Designing a nanobody against a SPOR domain-containing protein

The target is a SPOR domain-containing protein from Methyloceanibacter: MAEPATETEETQEPAEIAALDPVTLPPAANDGSTRYGIEIGSVAKRDELRPLWREYLTKHAALVAGLQPRRVRAPDNRWRLIAGPFANAQDAEGACSLFKRAERPCAATVYAGDAL

The starting nanobody, numbered sequentially along its chain, is: QVQLVESGGGVVQTGDSLMLSCTVSGHILDIIVNGWFRQTPRKQREFVAAIYVVNGFTIYGNSVKGRFTVSRDNAKNMVYLRMNSLKPEDTAVYFCAVLSVGSDDASDPDDYAYWGQGTQVTVSS

Computed backbone of the complex, before any changes:
């Protein structure tokens, strides 16, 4: 597999749940403006996002330091908490490895959505 | 087990710059913060700077902000502290340390699990 930003990477790597969701944008944004993020939670109601983010800020501060939260509505009417930005997909994936070692949910995705 | 080895300390004069290095090896997968602390006689370890592995975010102690810069080379597992505009008050033993997943306060030395042996920096008047 060509790991160098291969031109036509079918990108159908295994089922990354966040990568399969709406607004999964290709990493090849032409002006370098594509930003990457990590989905670190999913809640049923929009107003549950701020408490979730507050929990991260108080109980997992080292994981989220310097990250900015965004909200994304999923097709199943749930709300997703996206944190970022990251300069590339590899950095987002590296961050997710640390979240998972802390037993927190994480999937690399695009840094999309509205400010929390 | 994580091993840390500092280098680059020495004797310099007021106003000089110096760069410290820290080689980090061993079981590095759980490391979430690389930190720098310093200790002078009669004082507790003082927080100097930290860099977060997640995104490269950095924080600094008040006495060094604007003069010191922490950085990390991920490929080499090296952490650096560039110290500019050194003052006699910066004279100390400098330690690098790592904070692992499960801890949260990068400015609190008690949250750091592994420490180097330290390197002396002496700033002459």
């Amino acid at each position: 597999m060509a790991e160098p930003a291969t031109e036509t990477e079918e990108t159908q790597e295994p089922a990354e749940i966040a990568a399969l969701d709406p607004v999964t944008l290709p990493p090849a944004a032409n002006d370098g403006s594509t930003r990457y993020g990590i989905e670190i939670g999913s809640v049923a109601k929009r107003d549950e996002l701020r408490p979730l983010w507050r929990e991260y800020l108080t109980k997992h501060a080292a994981l989220v330091a310097g990250l900015q939260p965004r909200r994304v509505r999923a097709p199943d009417n749930r709300w997703r908490l996206i944190a970022g930005p990251f300069a590339n997909a590899q950095d987002a994936e590296g961050a997710c490895s640390l979240f998972k070692r802390a037993e927190r949910p994480c999937a690399a995705t695009v840094y999309a959505g509205d400010a929390l | 087990q994580v091993q840390l080895v500092e280098s680059g300390g020495g004797v310099v004069q007021t106003g000089d710059s110096l760069m410290l290095s820290c080689t980090v090896s061993g079981h590095i997968l759980d490391i979430i913060v690389n930190g720098w602390f310093r200790q002078t006689p009669r004082k507790q370890r003082e927080f100097v700077a930290a860099i977060y592995v997640v995104n490269g975010f950095t924080i600094y102690g008040n006495s060094v902000k604007g003069r010191f810069t922490v950085s990390r080379d991920n490929a080499k597992n090296m952490v650096y502290l560039r110290m500019n505009s050194l003052k006699p008050e910066d004279t100390a033993v400098y330690f690098c340390a790592v904070l692992s997943v499960g801890s949260d306060d990068a400015s609190d030395p008690d949250d750091y699990a592994y420490w180097g042996q330290g390197t002396q920096v002496t700033v002459s008047s």

Every structure and every effect on binding described here is computed, not measured.

The first mutant changes the binder from D to S at position 30 in CDR1, where the aspartate rests against the target's R101 and forms a salt bridge with it. Is this a predicted gain, loss or neutral change for binding?

Result: A loss. S30 only grazes R101, although the binder's V54 picks up contacts with target residues L63 and L98. A short, neutral serine cannot pair charges with arginine, which probably explains the decline.

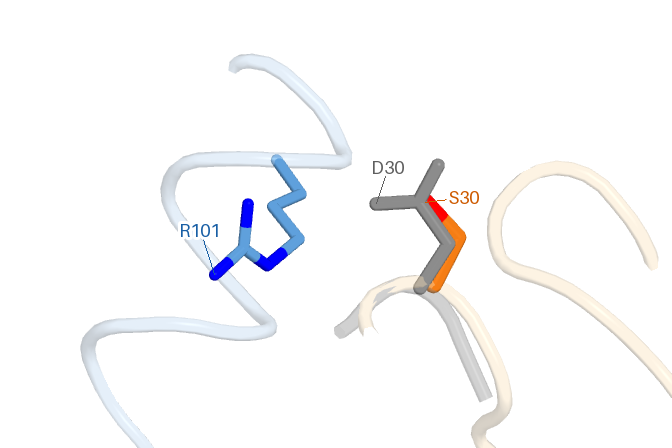
D to S at position 30 beside R101, with the old side chain in gray, the new one in orange and the target in blue. Throughout, dashed lines are the polar contacts of just the one model drawn; only those that persist from model to model count as bonds in the text.

The next replacement is L to A at position 99 in CDR3, where the leucine just brushes the target's A62. Is it predicted to improve on the best design so far, still the starting sequence?

Result: No, it is on par, and L99 stays. The alanine makes no lasting contact and the pose shifts: V54 again reaches L63 and L98, while the binder's V101 leaves the target's R101. The leucine seems to contribute little directly.

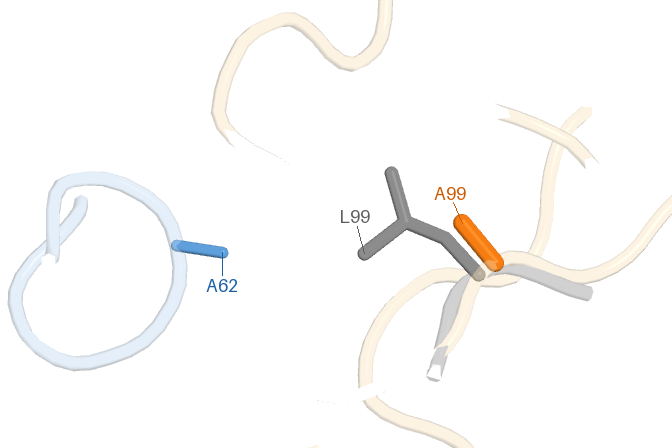
L to A at position 99, with the target's A62.

In CDR2, the binder's Y52 lies against the target's A62 and A65. If Y to F at position 52 were the only difference, would predicted binding remain the same?

Result: No, it would increase, making this the best design so far. F52 touches the same alanines, and a ring without a hydroxyl may suit their nonpolar surface better. The V54 contacts appear and the V101 contact with R101 goes, but both also happen in the previous mutant without benefit.

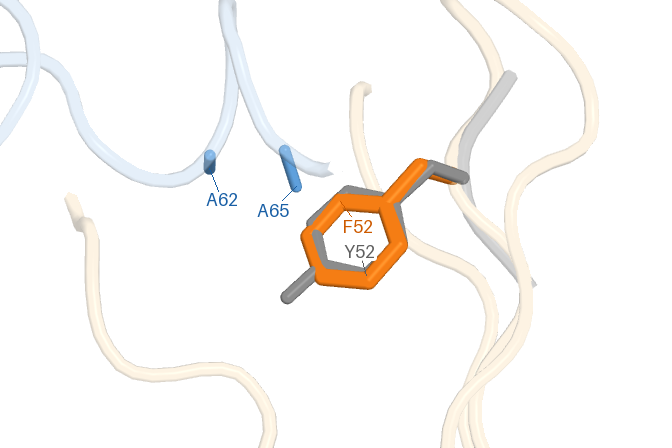
Y to F at position 52, with the target's A62 and A65.

With F52 in place, the next mutant tries D to L at position 30, replacing the salt-bridge partner of the target's R101. Is the predicted effect on affinity positive, negative or null?

Result: Strongly negative. No reliable pose emerges. Neither serine nor leucine stands in for aspartate, which suggests that the negative charge matters.

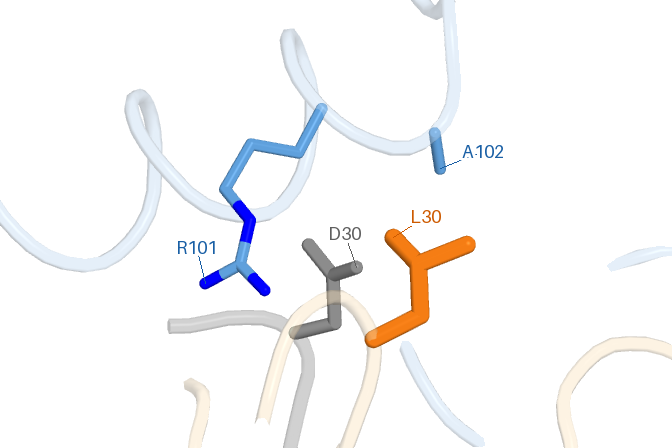
D to L at position 30, with the target's R101 and A102.

Next door, the binder's I31 makes only glancing contact with the target's L98. Is I to H at position 31 predicted to make the binder stickier?

Result: No, it is expected to be much less sticky, and its position on the target becomes uncertain. So slight a contact does not explain the drop. The isoleucine may help shape CDR1.

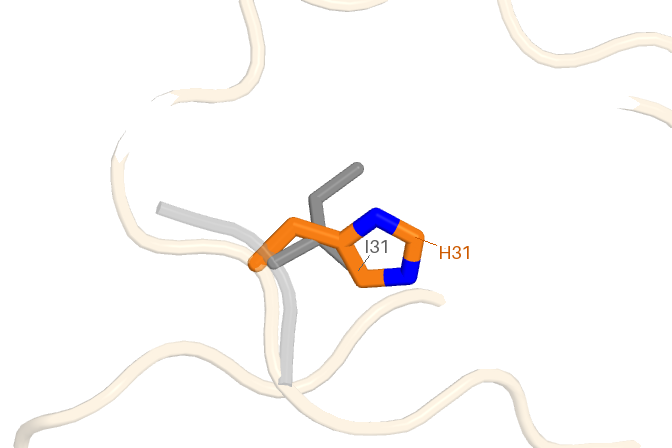
I to H at position 31, laid onto the earlier design's pose, with no target residue near enough to draw.

The binder's V54, in CDR2, nestles among the target's L63, F86, A95 and L98. Does V to L at position 54 count as a predicted gain, a loss or neither?

Result: A large loss. L54 keeps three of those partners but loses F86, and the binder's neighboring V53 comes off L98. The hydrophobic pocket seems to fit valine closely, with little room for a longer side chain.

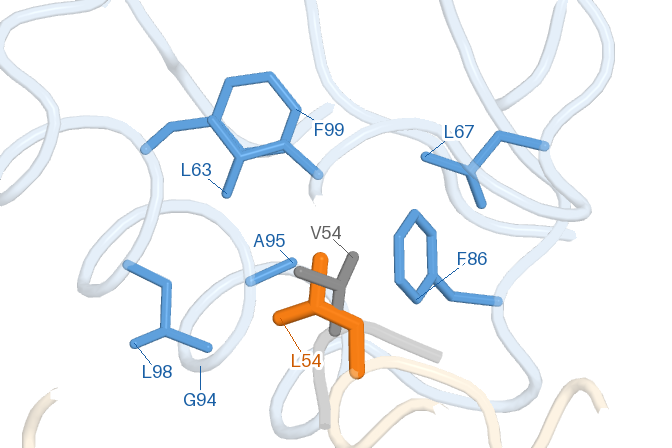
V to L at position 54, among target residues including L63, F86, A95 and L98.

Another mutant takes I to L at position 31, the residue that skims the target's L98. Is it a predicted improvement over the best design so far?

Result: No, it is a big step backward, with no trustworthy pose. Leucine matches isoleucine in size and greasiness, so hydrophobicity alone is apparently not enough. Both leucine and histidine lack isoleucine's branch next to the backbone, which the loop may need.

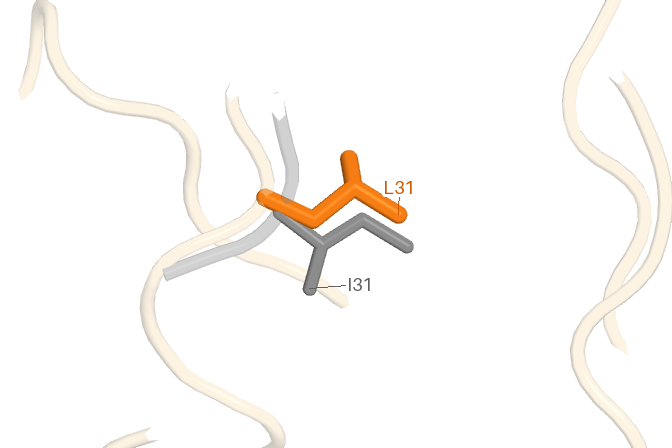
I to L at position 31, with no target residue near enough to draw.

The binder's I32, also in CDR1, sits against A62 and L98 on the target's helices. With only I to S at position 32, would predicted binding hold steady?

Result: No, it would fall sharply, and the binder cannot be placed with confidence. A small polar serine probably leaves this nonpolar patch poorly covered.

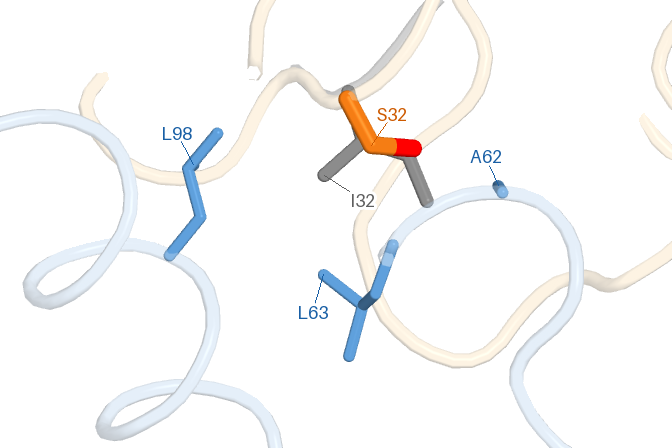
I to S at position 32, with the target's A62, L63 and L98.

Next comes V to Y at position 54, where valine meets the target's L63, F86, A95 and L98. Is the computed effect on affinity positive, negative or null?

Result: Strongly negative, with no dependable pose. If the pocket is already tight for leucine, a tyrosine ring is probably far too large.

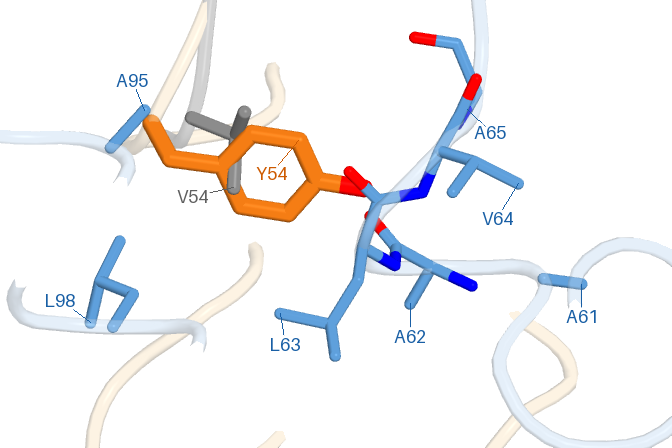
V to Y at position 54, laid onto the earlier design's pose, near target residues including A62, L63, A95 and L98.

In CDR3, the binder's D104 leans on the target's K59. Is D to S at position 104 expected to make the binder stickier?

Result: No, predicted binding is about the same, and D104 stays. S104 touches the target's A61 instead. The aspartate has no modelled salt bridge with K59, which may be why its charge is dispensable.

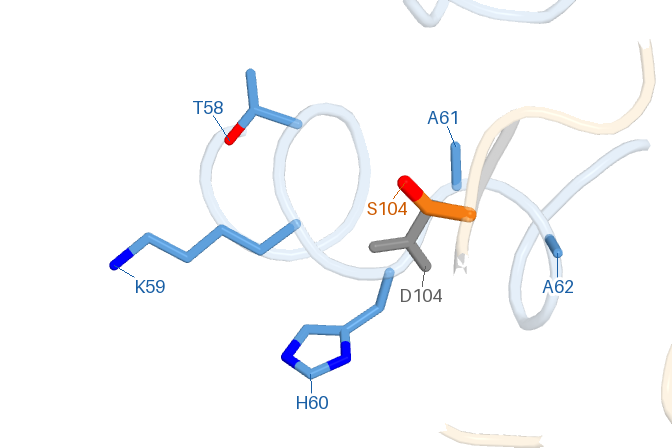
D to S at position 104, with the old binder laid onto the new pose, near the target's T58 through A62.

The binder's F57, in CDR2, covers A65 and G66 in a target loop. Is F to N at position 57 a predicted gain, loss or neutral change?

Result: A loss. N57 finds no stable contact and the pose moves. Binder residues I28, L29 and I32 gain contacts with R101, A102 and A65, respectively, but the D30 salt bridge breaks, I32 leaves L98 and F52 leaves A62. The flat ring probably helps seat the binder on this loop.

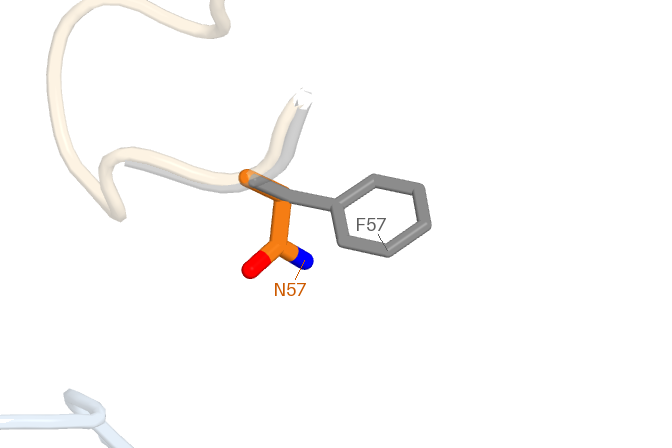
F to N at position 57, with the old binder laid onto the new pose and no target residue near enough to draw.

The binder's I28, in CDR1, has no consistent contact with the target. Is I to T at position 28 predicted to beat the best design so far?

Result: Yes, it is an improvement, and T28 is carried forward with F52. The threonine makes no lasting contact either, so the interface does not explain the gain. A more polar residue may simply suit this part of the loop.

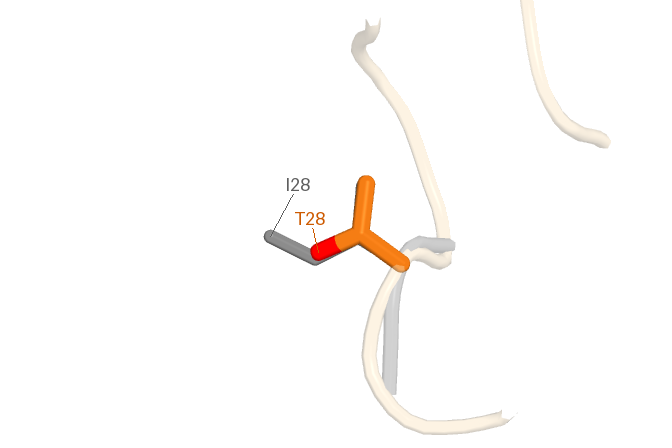
I to T at position 28, with no target residue near enough to draw.

The binder's V101, in CDR3, rests on the target's A102. If V to N at position 101 were the sole change, would predicted binding stay the same?

Result: No, it would decrease. N101 still touches A102, but I32 loses L98. A polar amide is probably a poorer partner for alanine than valine is.

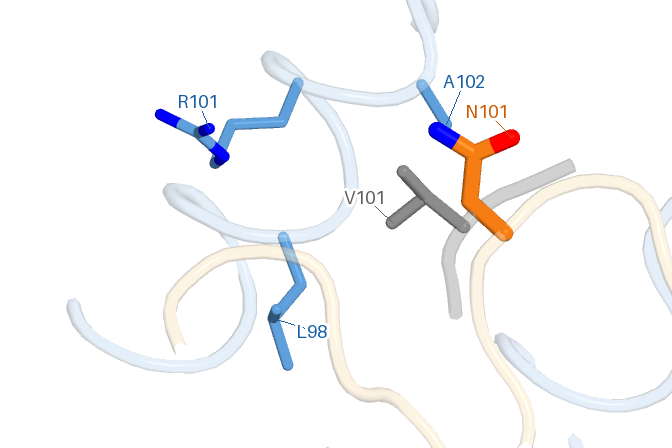
V to N at position 101, with the target's L98, R101 and A102.

The following replacement is F to W at position 57, where phenylalanine lies over the target's A65 and G66. Is the predicted effect on affinity positive, negative or null?

Result: Negative. W57 has the same partners, so the contacts give no clear reason. With asparagine also worse, the site may favor a ring of phenylalanine's size.

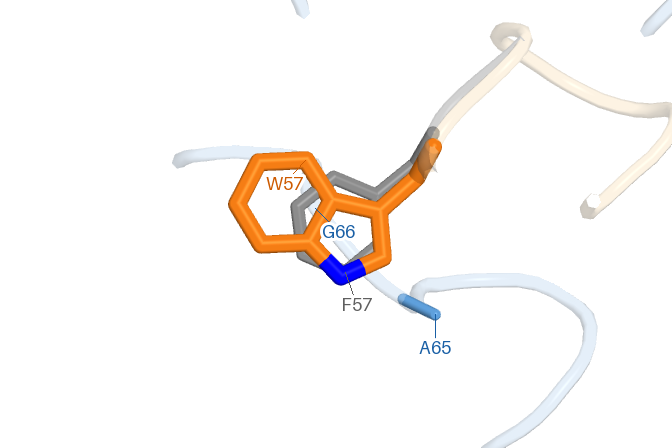
F to W at position 57, with the target's A65 and G66.

The binder's V53, in CDR2, presses on the target's L98. Is V to W at position 53 predicted to make the binder stickier?

Result: No, it is likely less sticky. W53 hardly reaches L98, and the binder's L29 stops resting on R101. The bulky ring probably cannot settle where valine fits.

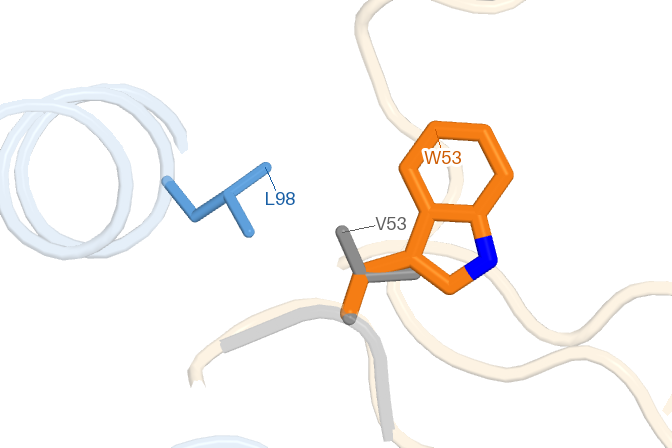
V to W at position 53, with the target's L98.

Another replacement is I to L at position 32, where isoleucine spans the target's A62 and L98. Is this a predicted gain, a loss or neutral?

Result: A gain, and L32 is kept. It has the same partners, so the contacts alone do not explain the change. Unlike serine, leucine preserves the hydrophobic bulk, and its different branching may fit better.

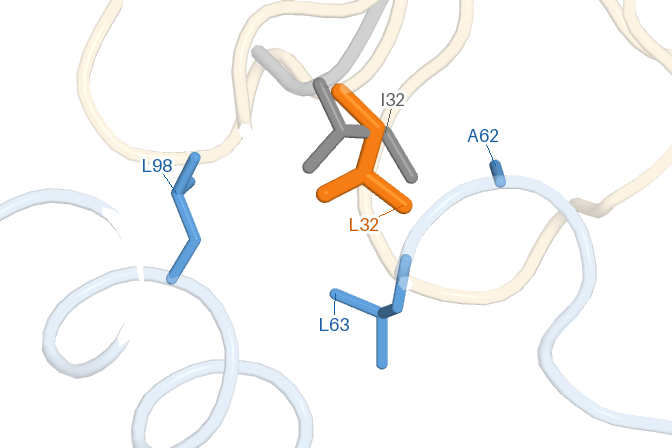
I to L at position 32, with the target's A62, L63 and L98.

The best design overall combines T28, L32 and F52. It is predicted to bind far better than the starting nanobody, with a confidently modelled interface: QVQLVESGGGVVQTGDSLMLSCTVSGHTLDILVNGWFRQTPRKQREFVAAIFVVNGFTIYGNSVKGRFTVSRDNAKNMVYLRMNSLKPEDTAVYFCAVLSVGSDDASDPDDYAYWGQGTQVTVSS

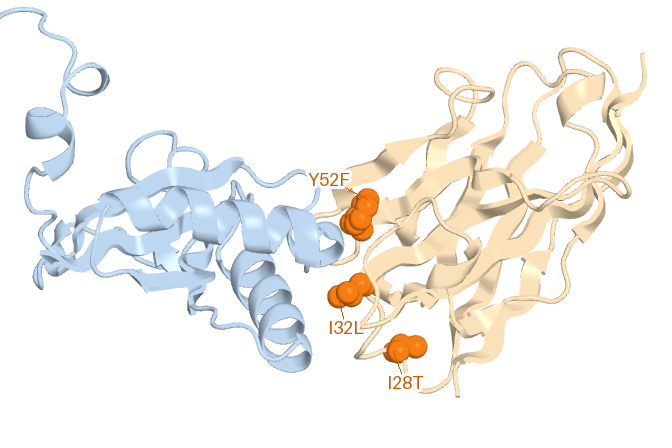
The final complex, with the target in pale blue, the binder in pale orange and the side chains that differ from the start as orange spheres.

For this target, the predictions favor closely fitted nonpolar side chains: valine at binder position 54 among L63, F86, A95 and L98, valine at 53 on L98, leucine at 32 across A62 and L98, and valine at 101 on A102. Phenylalanines at 52 and 57 suit the small target residues A62, A65 and G66.

The main polar contact favored is the salt bridge from binder D30 to target R101. Binder residues L29 and N55 add modelled hydrogen bonds, the first from its backbone to R101 and the second to the backbone of A65, though neither position is varied here. Despite little or no contact, position 31 favors isoleucine and 28 favors threonine, while 99 and 104 tolerate the smaller residues tried. The predictions argue against removing the charge at 30, replacing I31, enlarging 53, 54 or 57, and putting polar residues at 32, 57 or 101.